Target, a SAM domain-containing protein from Selaginella moellendorffii: MQTLEEYLGNGVLAGSSKIFTTNGYDDVHSLKSMTKNDMKSLGLTKQQQNALELRAFLDGHGLFEYADALEATRKTLAELRRGSSSVLSTRYGMKKGHASRFMEQESPLGDPKFTAGGCYLFNFTCLCNP

Starting binder, a nanobody: QVQLVESGGGLVQAGGSLKVSCAASGRYLSSFDIAWFRQAPGKEREFVSGIARNGNTVYADSVKGRFTISRDNTKNTVSLQMDSLKPEDTAVYYCAAGVFPPDDPVEPSDMGYWGQGTQVTVSS

The predicted pose of the binder on its target:
């Protein structure tokens, strides 16, 4: 089980656990539920807000091993996802399969089954890349 | 704020030695690849040496054999031992944290967190 301090990591959120616990955000689940308004009301900097968003995404996709490293790029989650899986692997050291997972479009049904030509299955309807 | 603090700079005669160190309070440097850069007046910041999270080290050609980078995870520090110093080594030395590219030279743009720098001056 990941502790709060382990989740907050070694970047801009390091040492900030008291702000969260004093306000009832005392486990990782609670932290991941915070809205932008919640973060602003706690007085978090924009960089800290971006770091929480990035960490929630990485944790939810089994990519948390990259959290400190990707935060250190100083790019937001949105900026990183506008890049390419090639940049993630060649510039930031993500393993190729992990970079692909980071860039993967979320499937409405979870695991896409047949992607020949870029198609995904959704309720037995093939959804193709435009 | 991620705050890296360099120490150990100073004035030394050519042929002498200095050790500069990089520390961070309240966080672990072991989560990052750590590099030393330097900048002389009127020049661009240049890579000096780096140590990756896995322990692999990298040196610029101009310092190989004279400088040694090391990481002490117990003290949460990264140090650069600089021997056989030359006047050309005179610069502000910066500690930086980030992620090294696997197959490319380390660039300043690969580093997300920087220290304020420490002056190293090598006299003739």
């Amino acid at each position: 089980m990941q502790t709060l301090e382990e989740y907050l990591g070694n970047g801009v959120l390091a040492g900030s656990s008291k702000i969260f616990t004093t306000n009832g955000y005392d486990d990782v689940h609670s932290l991941k539920s915070m809205t932008k308004n919640d973060m602003k009301s706690l007085g978090l900097t924009k960089q800290q807000q971006n770091a929480l968003e990035l960490r929630a995404f990485l944790d939810g996709h089994g990519l948390f091993e990259y959290a400190d490293a990707l935060e250190a790029t100083r790019k937001t989650l949105a900026e990183l996802r506008r890049g390419s899986s090639s940049v993630l692997s060649t510039r930031y050291g993500m393993k190729k399969g992990h970079a692909s997972r980071f860039m993967e479009q979320e499937s409405p049904l979870g695991d896409p089954k047949f992607t020949a030509g870029g198609c995904y299955l959704f309720n037995f309807t093939c959804l193709c890349n435009p | 704020q991620v705050q890296l603090v360099e120490s150990g700079g100073g004035l030394v005669q050519a042929g002498g030695s200095l050790k500069v160190s990089c520390a961070a309070s309240g966080r672990y440097l072991s989560s990052f690849d750590i590099a030393w850069f330097r900048q002389a007046p009127g020049k661009e910041r240049e890579f000096v040496s780096g140590i990756a999270r896995n322990g692999n080290t990298v040196y610029a050609d101009s310092v190989k054999g004279r400088f040694t980078i090391s990481r002490d995870n117990t003290k949460n520090t990264v140090s650069l031992q600089m021997d056989s110093l030359k006047p050309e080594d005179t610069a502000v030395y910066y500690c930086a944290a980030g992620v090294f590219p696997p197959d490319d030279p380390v660039e300043p743009s690969d580093m997300g967190y920087w220290g304020q720098g420490t002056q190293v001056t090598v006299s003739s």

The site on the target includes a loop around Asn10 and Gly11, a helical stretch carrying Asp68, Ala69, Glu71 and Ala72, and another carrying Thr90, Arg91 and Tyr92. The nanobody meets it mainly through its CDR1 and CDR3 loops. Numbering is sequential along each chain, with no antibody scheme.

All structures and binding effects here are computed, and none is measured. Each design mutates the baseline, the best binder so far.

## Design 1

What happens to binding when the binder carries Y28G/S31I/Y113R? In CDR1, Tyr28 and Ser31 hydrogen-bond to target Asn10, and Ser31 also to Asp68. In CDR3, Tyr113 bonds to target Glu71 and rests on Ala72.

Prediction: Binding probably deteriorates sharply.

No reliable pose emerges. Isoleucine cannot make serine's side-chain hydrogen bonds, and two rings vanish, but the blame cannot be divided.

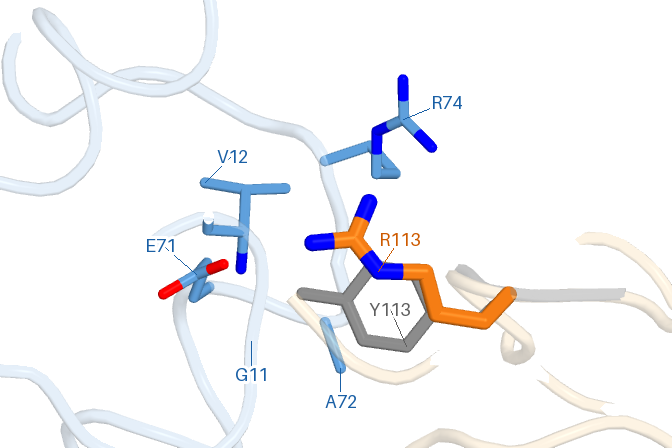
Y113R on the baseline pose near target Glu71, Ala72 and Arg74, with the old side chain gray, the new one orange and target residues blue. Throughout, dashed lines are the polar contacts of just the one model drawn; the text goes by what most predictions agree on, which may be fewer bonds.

## Design 2

Does Y28F/F32Y/G98A bind less well than the baseline? Tyr28 touches target Asn10, CDR1's Phe32 packs against Asn10, Asp68 and Ala72, and CDR3's Gly98 grazes Ala72.

Prediction: Yes, far less well.

These modest changes leave the placement uncertain. Perhaps an added hydroxyl or methyl crowds target Ala72.

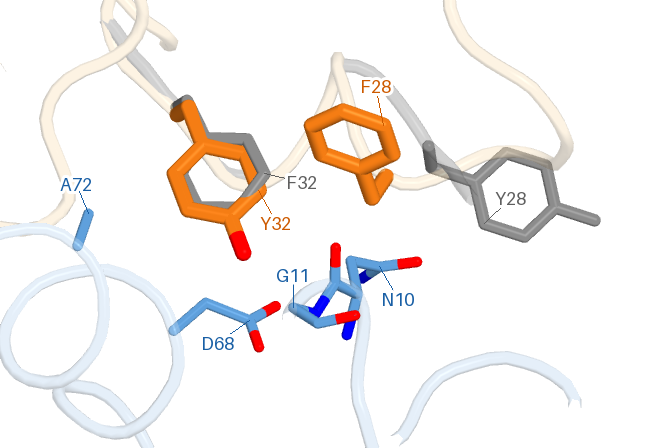
F32Y and Y28F on the baseline pose, with target Asn10, Asp68 and Ala72.

## Design 3

Does S31R/R53Y compromise binding? Ser31 bonds to target Asn10 and Asp68, while CDR2's Arg53 just reaches Ala69.

Prediction: Yes, severely.

The model finds no dependable arrangement. Arginine could pair with an aspartate, but may be too long to replace a serine already touching it. Tyr53 could also be responsible.

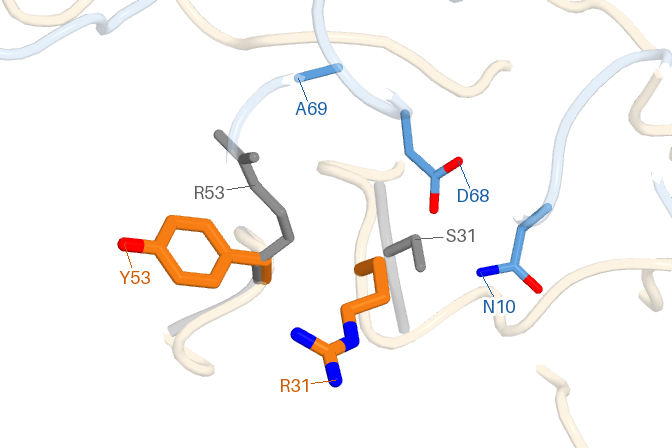
S31R and R53Y on the baseline pose, with target Asn10, Asp68 and Ala69.

## Design 4

What does F32L/S109P do to binding? Phe32 spans target Asn10, Asp68 and Ala72; CDR3's Ser109 has no lasting contact.

Prediction: Binding probably falls steeply.

The pose is unresolved. Leucine stays hydrophobic but lacks the broad, flat ring, and proline may bend CDR3 unfavorably.

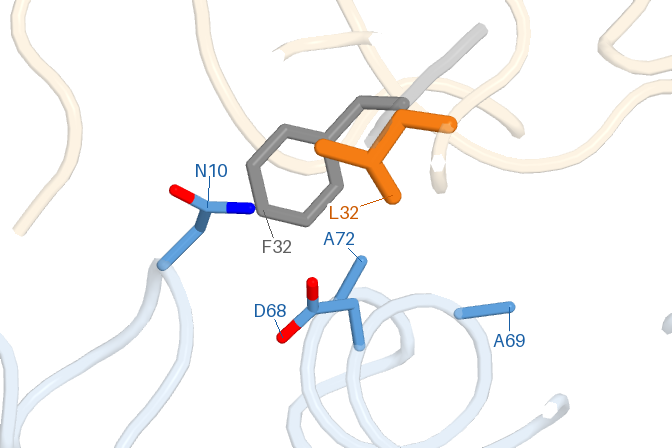
F32L beside target Asn10, Asp68, Ala69 and Ala72.

## Design 5

Does R27K/Y113N bind less well than the baseline? CDR1's Arg27 lies against target Asn10 and bonds to Gly11's backbone. Tyr113 contacts target Glu71 and Ala72.

Prediction: Yes, much less well.

No trustworthy complex forms. Lysine keeps the charge without arginine's forked hydrogen-bonding group, and asparagine may be too short to reach target Glu71.

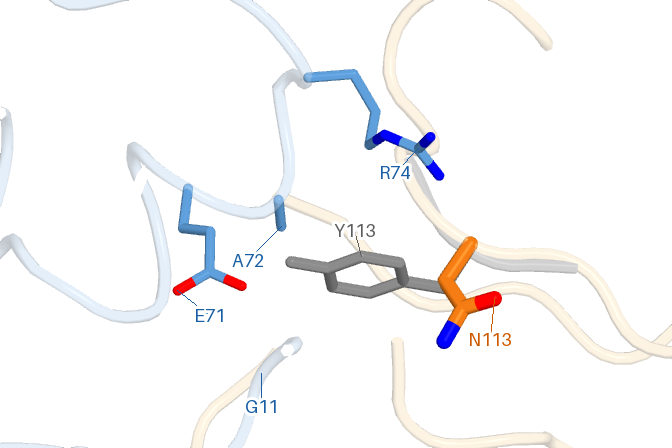
Y113N on the baseline pose, with target Glu71, Ala72 and Arg74.

## Design 6

Does G26D/P101Q/S109F compromise binding? CDR3's Pro101 rests on target Arg91, while Gly26 in CDR1 and Ser109 make no steady contact.

Prediction: Yes, badly.

The binder has no convincing placement. All three side chains grow, so crowding or altered loop shape is plausible.

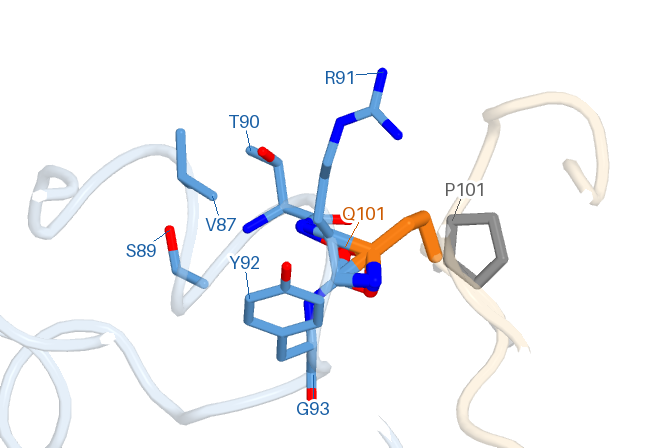
P101Q beside target Thr90, Arg91 and Tyr92.

## Design 7

How does binding respond to F32Q/P102S? Phe32 covers target Asn10, Asp68 and Ala72, and CDR3's Pro102 packs against Thr90.

Prediction: Binding probably weakens greatly.

The pose is again doubtful. Designs with tyrosine, leucine or glutamine at position 32 all fare poorly, suggesting a close fit for phenylalanine, though each carries other mutations.

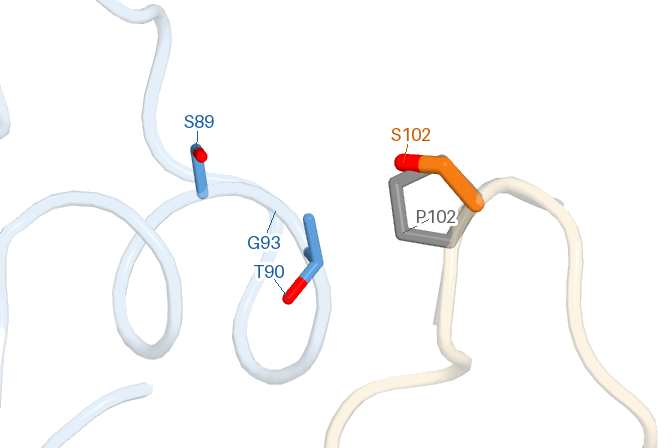
P102S on the baseline pose, with target Ser89, Thr90 and Gly93.

## Design 8

Does V99Y/P101Y bind less well than the baseline? CDR3's Val99 sits against target Ala69 and Tyr92, and Pro101 against Arg91.

Prediction: Yes, by a wide margin.

No clear binding mode appears. Aromatic rings can add packing where there is room, but these may hold CDR3 off the helices.

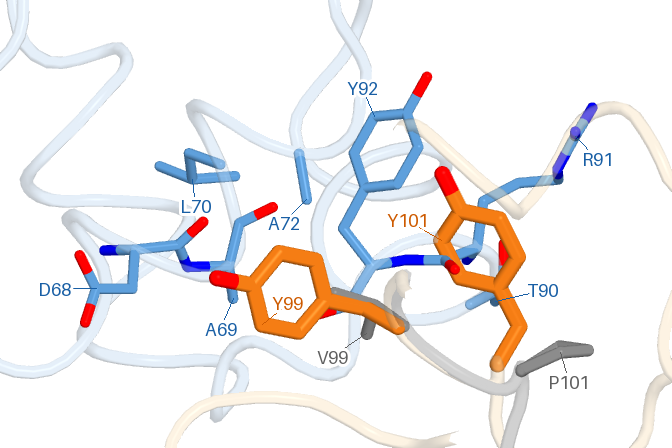
V99Y and P101Y on the baseline pose, with target Ala69, Arg91 and Tyr92.

## Design 9

Does S31G/G112F compromise binding? Ser31 bonds to target Asn10 and Asp68, and CDR3's Gly112 makes a backbone-to-backbone hydrogen bond with Ala72.

Prediction: Yes, heavily.

The model cannot place the binder with confidence. Glycine removes the hydroxyl at 31, and a ring at 112 may obstruct the close backbone approach.

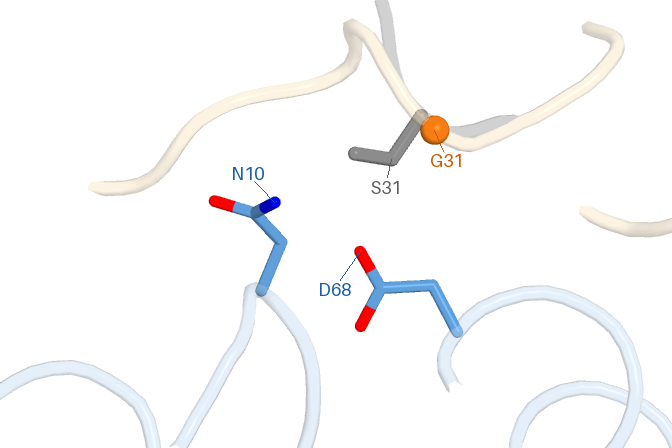
S31G on the baseline pose, with target Asn10 and Asp68.

## Design 10

What happens to binding with P101S/E107I? Pro101 leans on target Arg91; CDR3's Glu107 has no persistent contact.

Prediction: Binding probably improves, and this becomes the baseline.

Ser101 hydrogen-bonds to target Thr90's backbone, and Ile107 brushes Arg91. Elsewhere, binder Gln1 and Val2 gain backbone bonds to target Ala14 and Gly11, respectively, and binder Arg27 forms a salt bridge with target Glu5. Serine may supply a hydrogen-bond donor that proline lacks, without the bulk of glutamine or tyrosine, though Ile107 may share the credit.

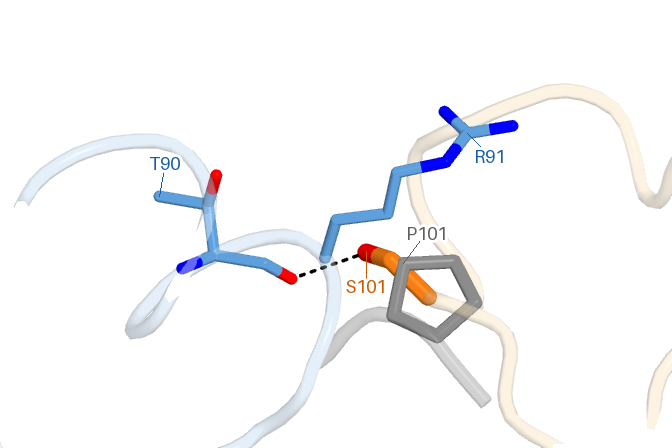
P101S beside target Thr90 and Arg91.

## Design 11

Does V99W/F100W/S101Y bind less well than the new baseline? In CDR3, Val99 now touches target Ala69, Thr73 and Tyr92, Phe100 skims Arg91, and Ser101 bonds to Thr90's backbone.

Prediction: Yes, far less well.

A reliable pose is lost. As in design 8, large rings at 99 and 101 probably exceed the available space.

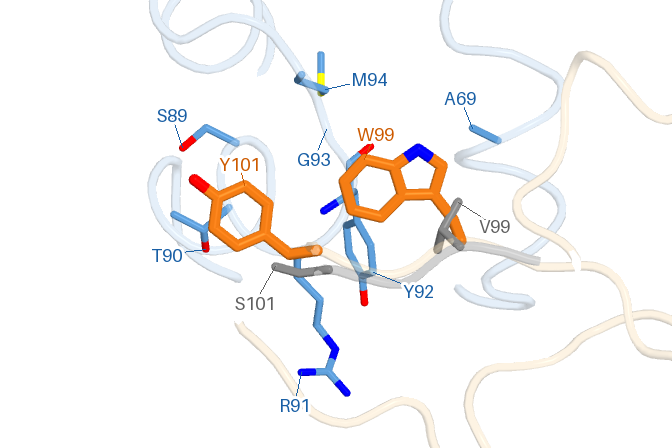
V99W and S101Y on the baseline pose, with target Ala69, Thr90, Arg91 and Tyr92.

## Design 12

Does Y28T/V99A compromise binding? Tyr28 packs against target Asn10 and bonds to it through its own backbone. Val99 contacts target Ala69, Thr73 and Tyr92.

Prediction: No, it is a large improvement, and both mutations join the baseline.

Thr28 keeps the backbone bond without the packing. Ala99 still touches target Ala69 and Tyr92 but leaves Thr73. Binder Gln1 shifts from target Val12 and Ala14 to Gly11, and binder Val2 moves its backbone bond from target Gly11 to Asn10.

Lost packing does not itself explain a gain. Alanine may let CDR3 settle more comfortably, consistent with the poor showing of large residues at 99, but neither mutation is tested alone.

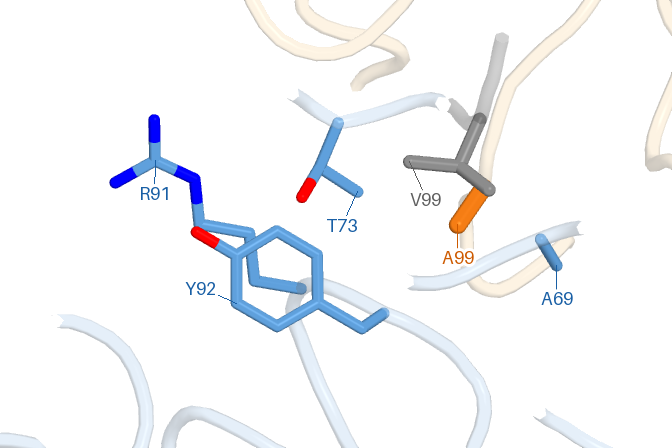
V99A beside target Ala69, Thr73 and Tyr92.

## Design 13

What does A99V/S101F do to binding? Ala99 meets target Ala69 and Tyr92, and Ser101 now rests against Thr90.

Prediction: Binding probably deteriorates sharply.

The placement becomes uncertain. Earlier baselines hold a pose with Val99, so Phe101 is the likelier cause, in line with the other bulky residues tried there.

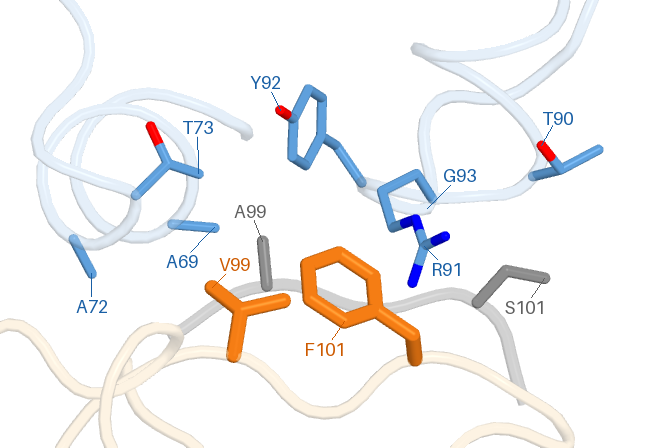
A99V and S101F beside target Ala69, Thr90, Arg91 and Tyr92.

## Design 14

Does N56D/D104S/P108E bind less well than the baseline? CDR3's Asp104 packs against target Thr90. Neither Asn56 in CDR2 nor Pro108 in CDR3 touches the target consistently.

Prediction: No, it binds better, and all three mutations carry forward.

Ser104 hydrogen-bonds to target Thr90's backbone, and binder Ser101 gains a backbone bond with target Arg91. A hydroxyl can donate to a backbone carbonyl, which a charged aspartate cannot, so Ser104 is a plausible contributor. Asp56 and Glu108 make no steady contact but could act indirectly.

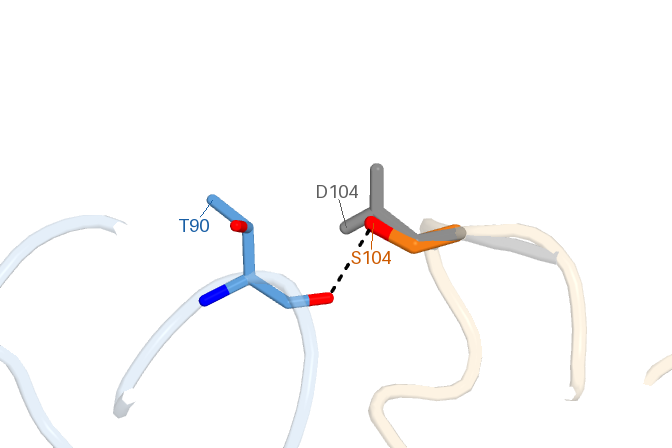
D104S beside target Thr90.

## Design 15

Does S104G/G112Q compromise binding? Ser104 bonds to target Thr90's backbone, and Gly112 uses its own backbone to bond with target Ala72 and Arg74.

Prediction: Yes, it compromises it, and the baseline stands.

Gly104 only grazes target Thr90. Gln112 keeps the Ala72 bond and packs against Ala72 and Arg74, while binder Met111 takes up a backbone bond to Arg74. However, binder Thr28 loses its bond to target Asn10, and binder Tyr113 its bond to target Glu71. The added packing apparently fails to repay the lost hydrogen bonds.

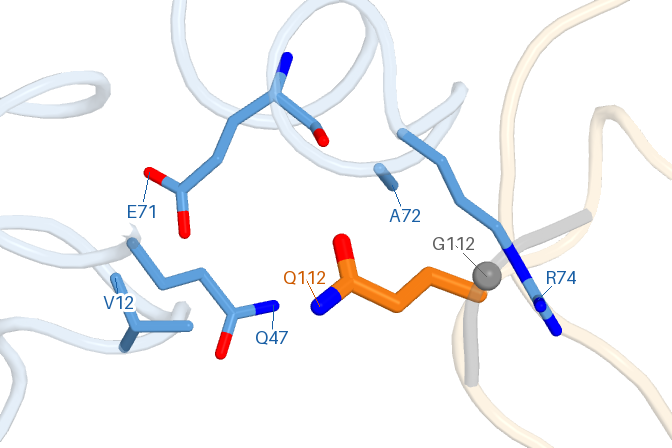
G112Q beside target Glu71, Ala72 and Arg74.

## What the target asks of a binder

The best binder is design 14, which carries Y28T/N56D/V99A/P101S/D104S/E107I/P108E. It has a confidently modelled interface and is predicted to bind far better than the start.

Its sequence: QVQLVESGGGLVQAGGSLKVSCAASGRTLSSFDIAWFRQAPGKEREFVSGIARNGDTVYADSVKGRFTISRDNTKNTVSLQMDSLKPEDTAVYYCAAGAFSPDSPVIESDMGYWGQGTQVTVSS

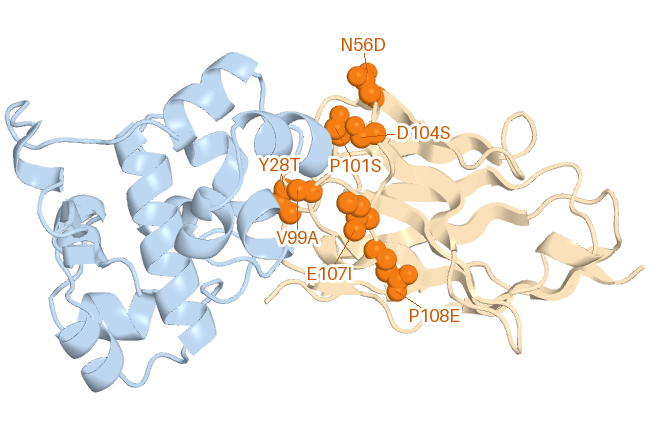
The final complex, with the target pale blue, the binder pale orange and side chains that differ from the start as orange spheres.

Because mutations always come in groups, each positional preference is an inference. Around target Asn10 and Asp68, the predictions favor keeping the binder's Arg27, the small hydroxyl of Ser31 and the plain ring of Phe32. Thr28 and Val2 hold target Asn10 through backbone bonds, so position 28 needs no ring.

Along the target helices, they favor small CDR3 side chains: Ala99 against target Ala69 and Tyr92, and serines at 101 and 104 beside the backbone of target Thr90 and Arg91. Binder Ile107 packs against target Arg91, Asp110 forms salt bridges with target Lys75 and Arg91, and Arg53 bonds to target Tyr92's backbone. Gly112 lets the binder's backbone approach target Ala72 and Arg74, while Tyr113 reaches target Glu71.

The predictions discourage bulk at 99, 101 and 112, and replacing Ser31, Phe32 or Tyr113. Overall, they favor compact side chains and hydrogen bonds to the target's backbone over added rings.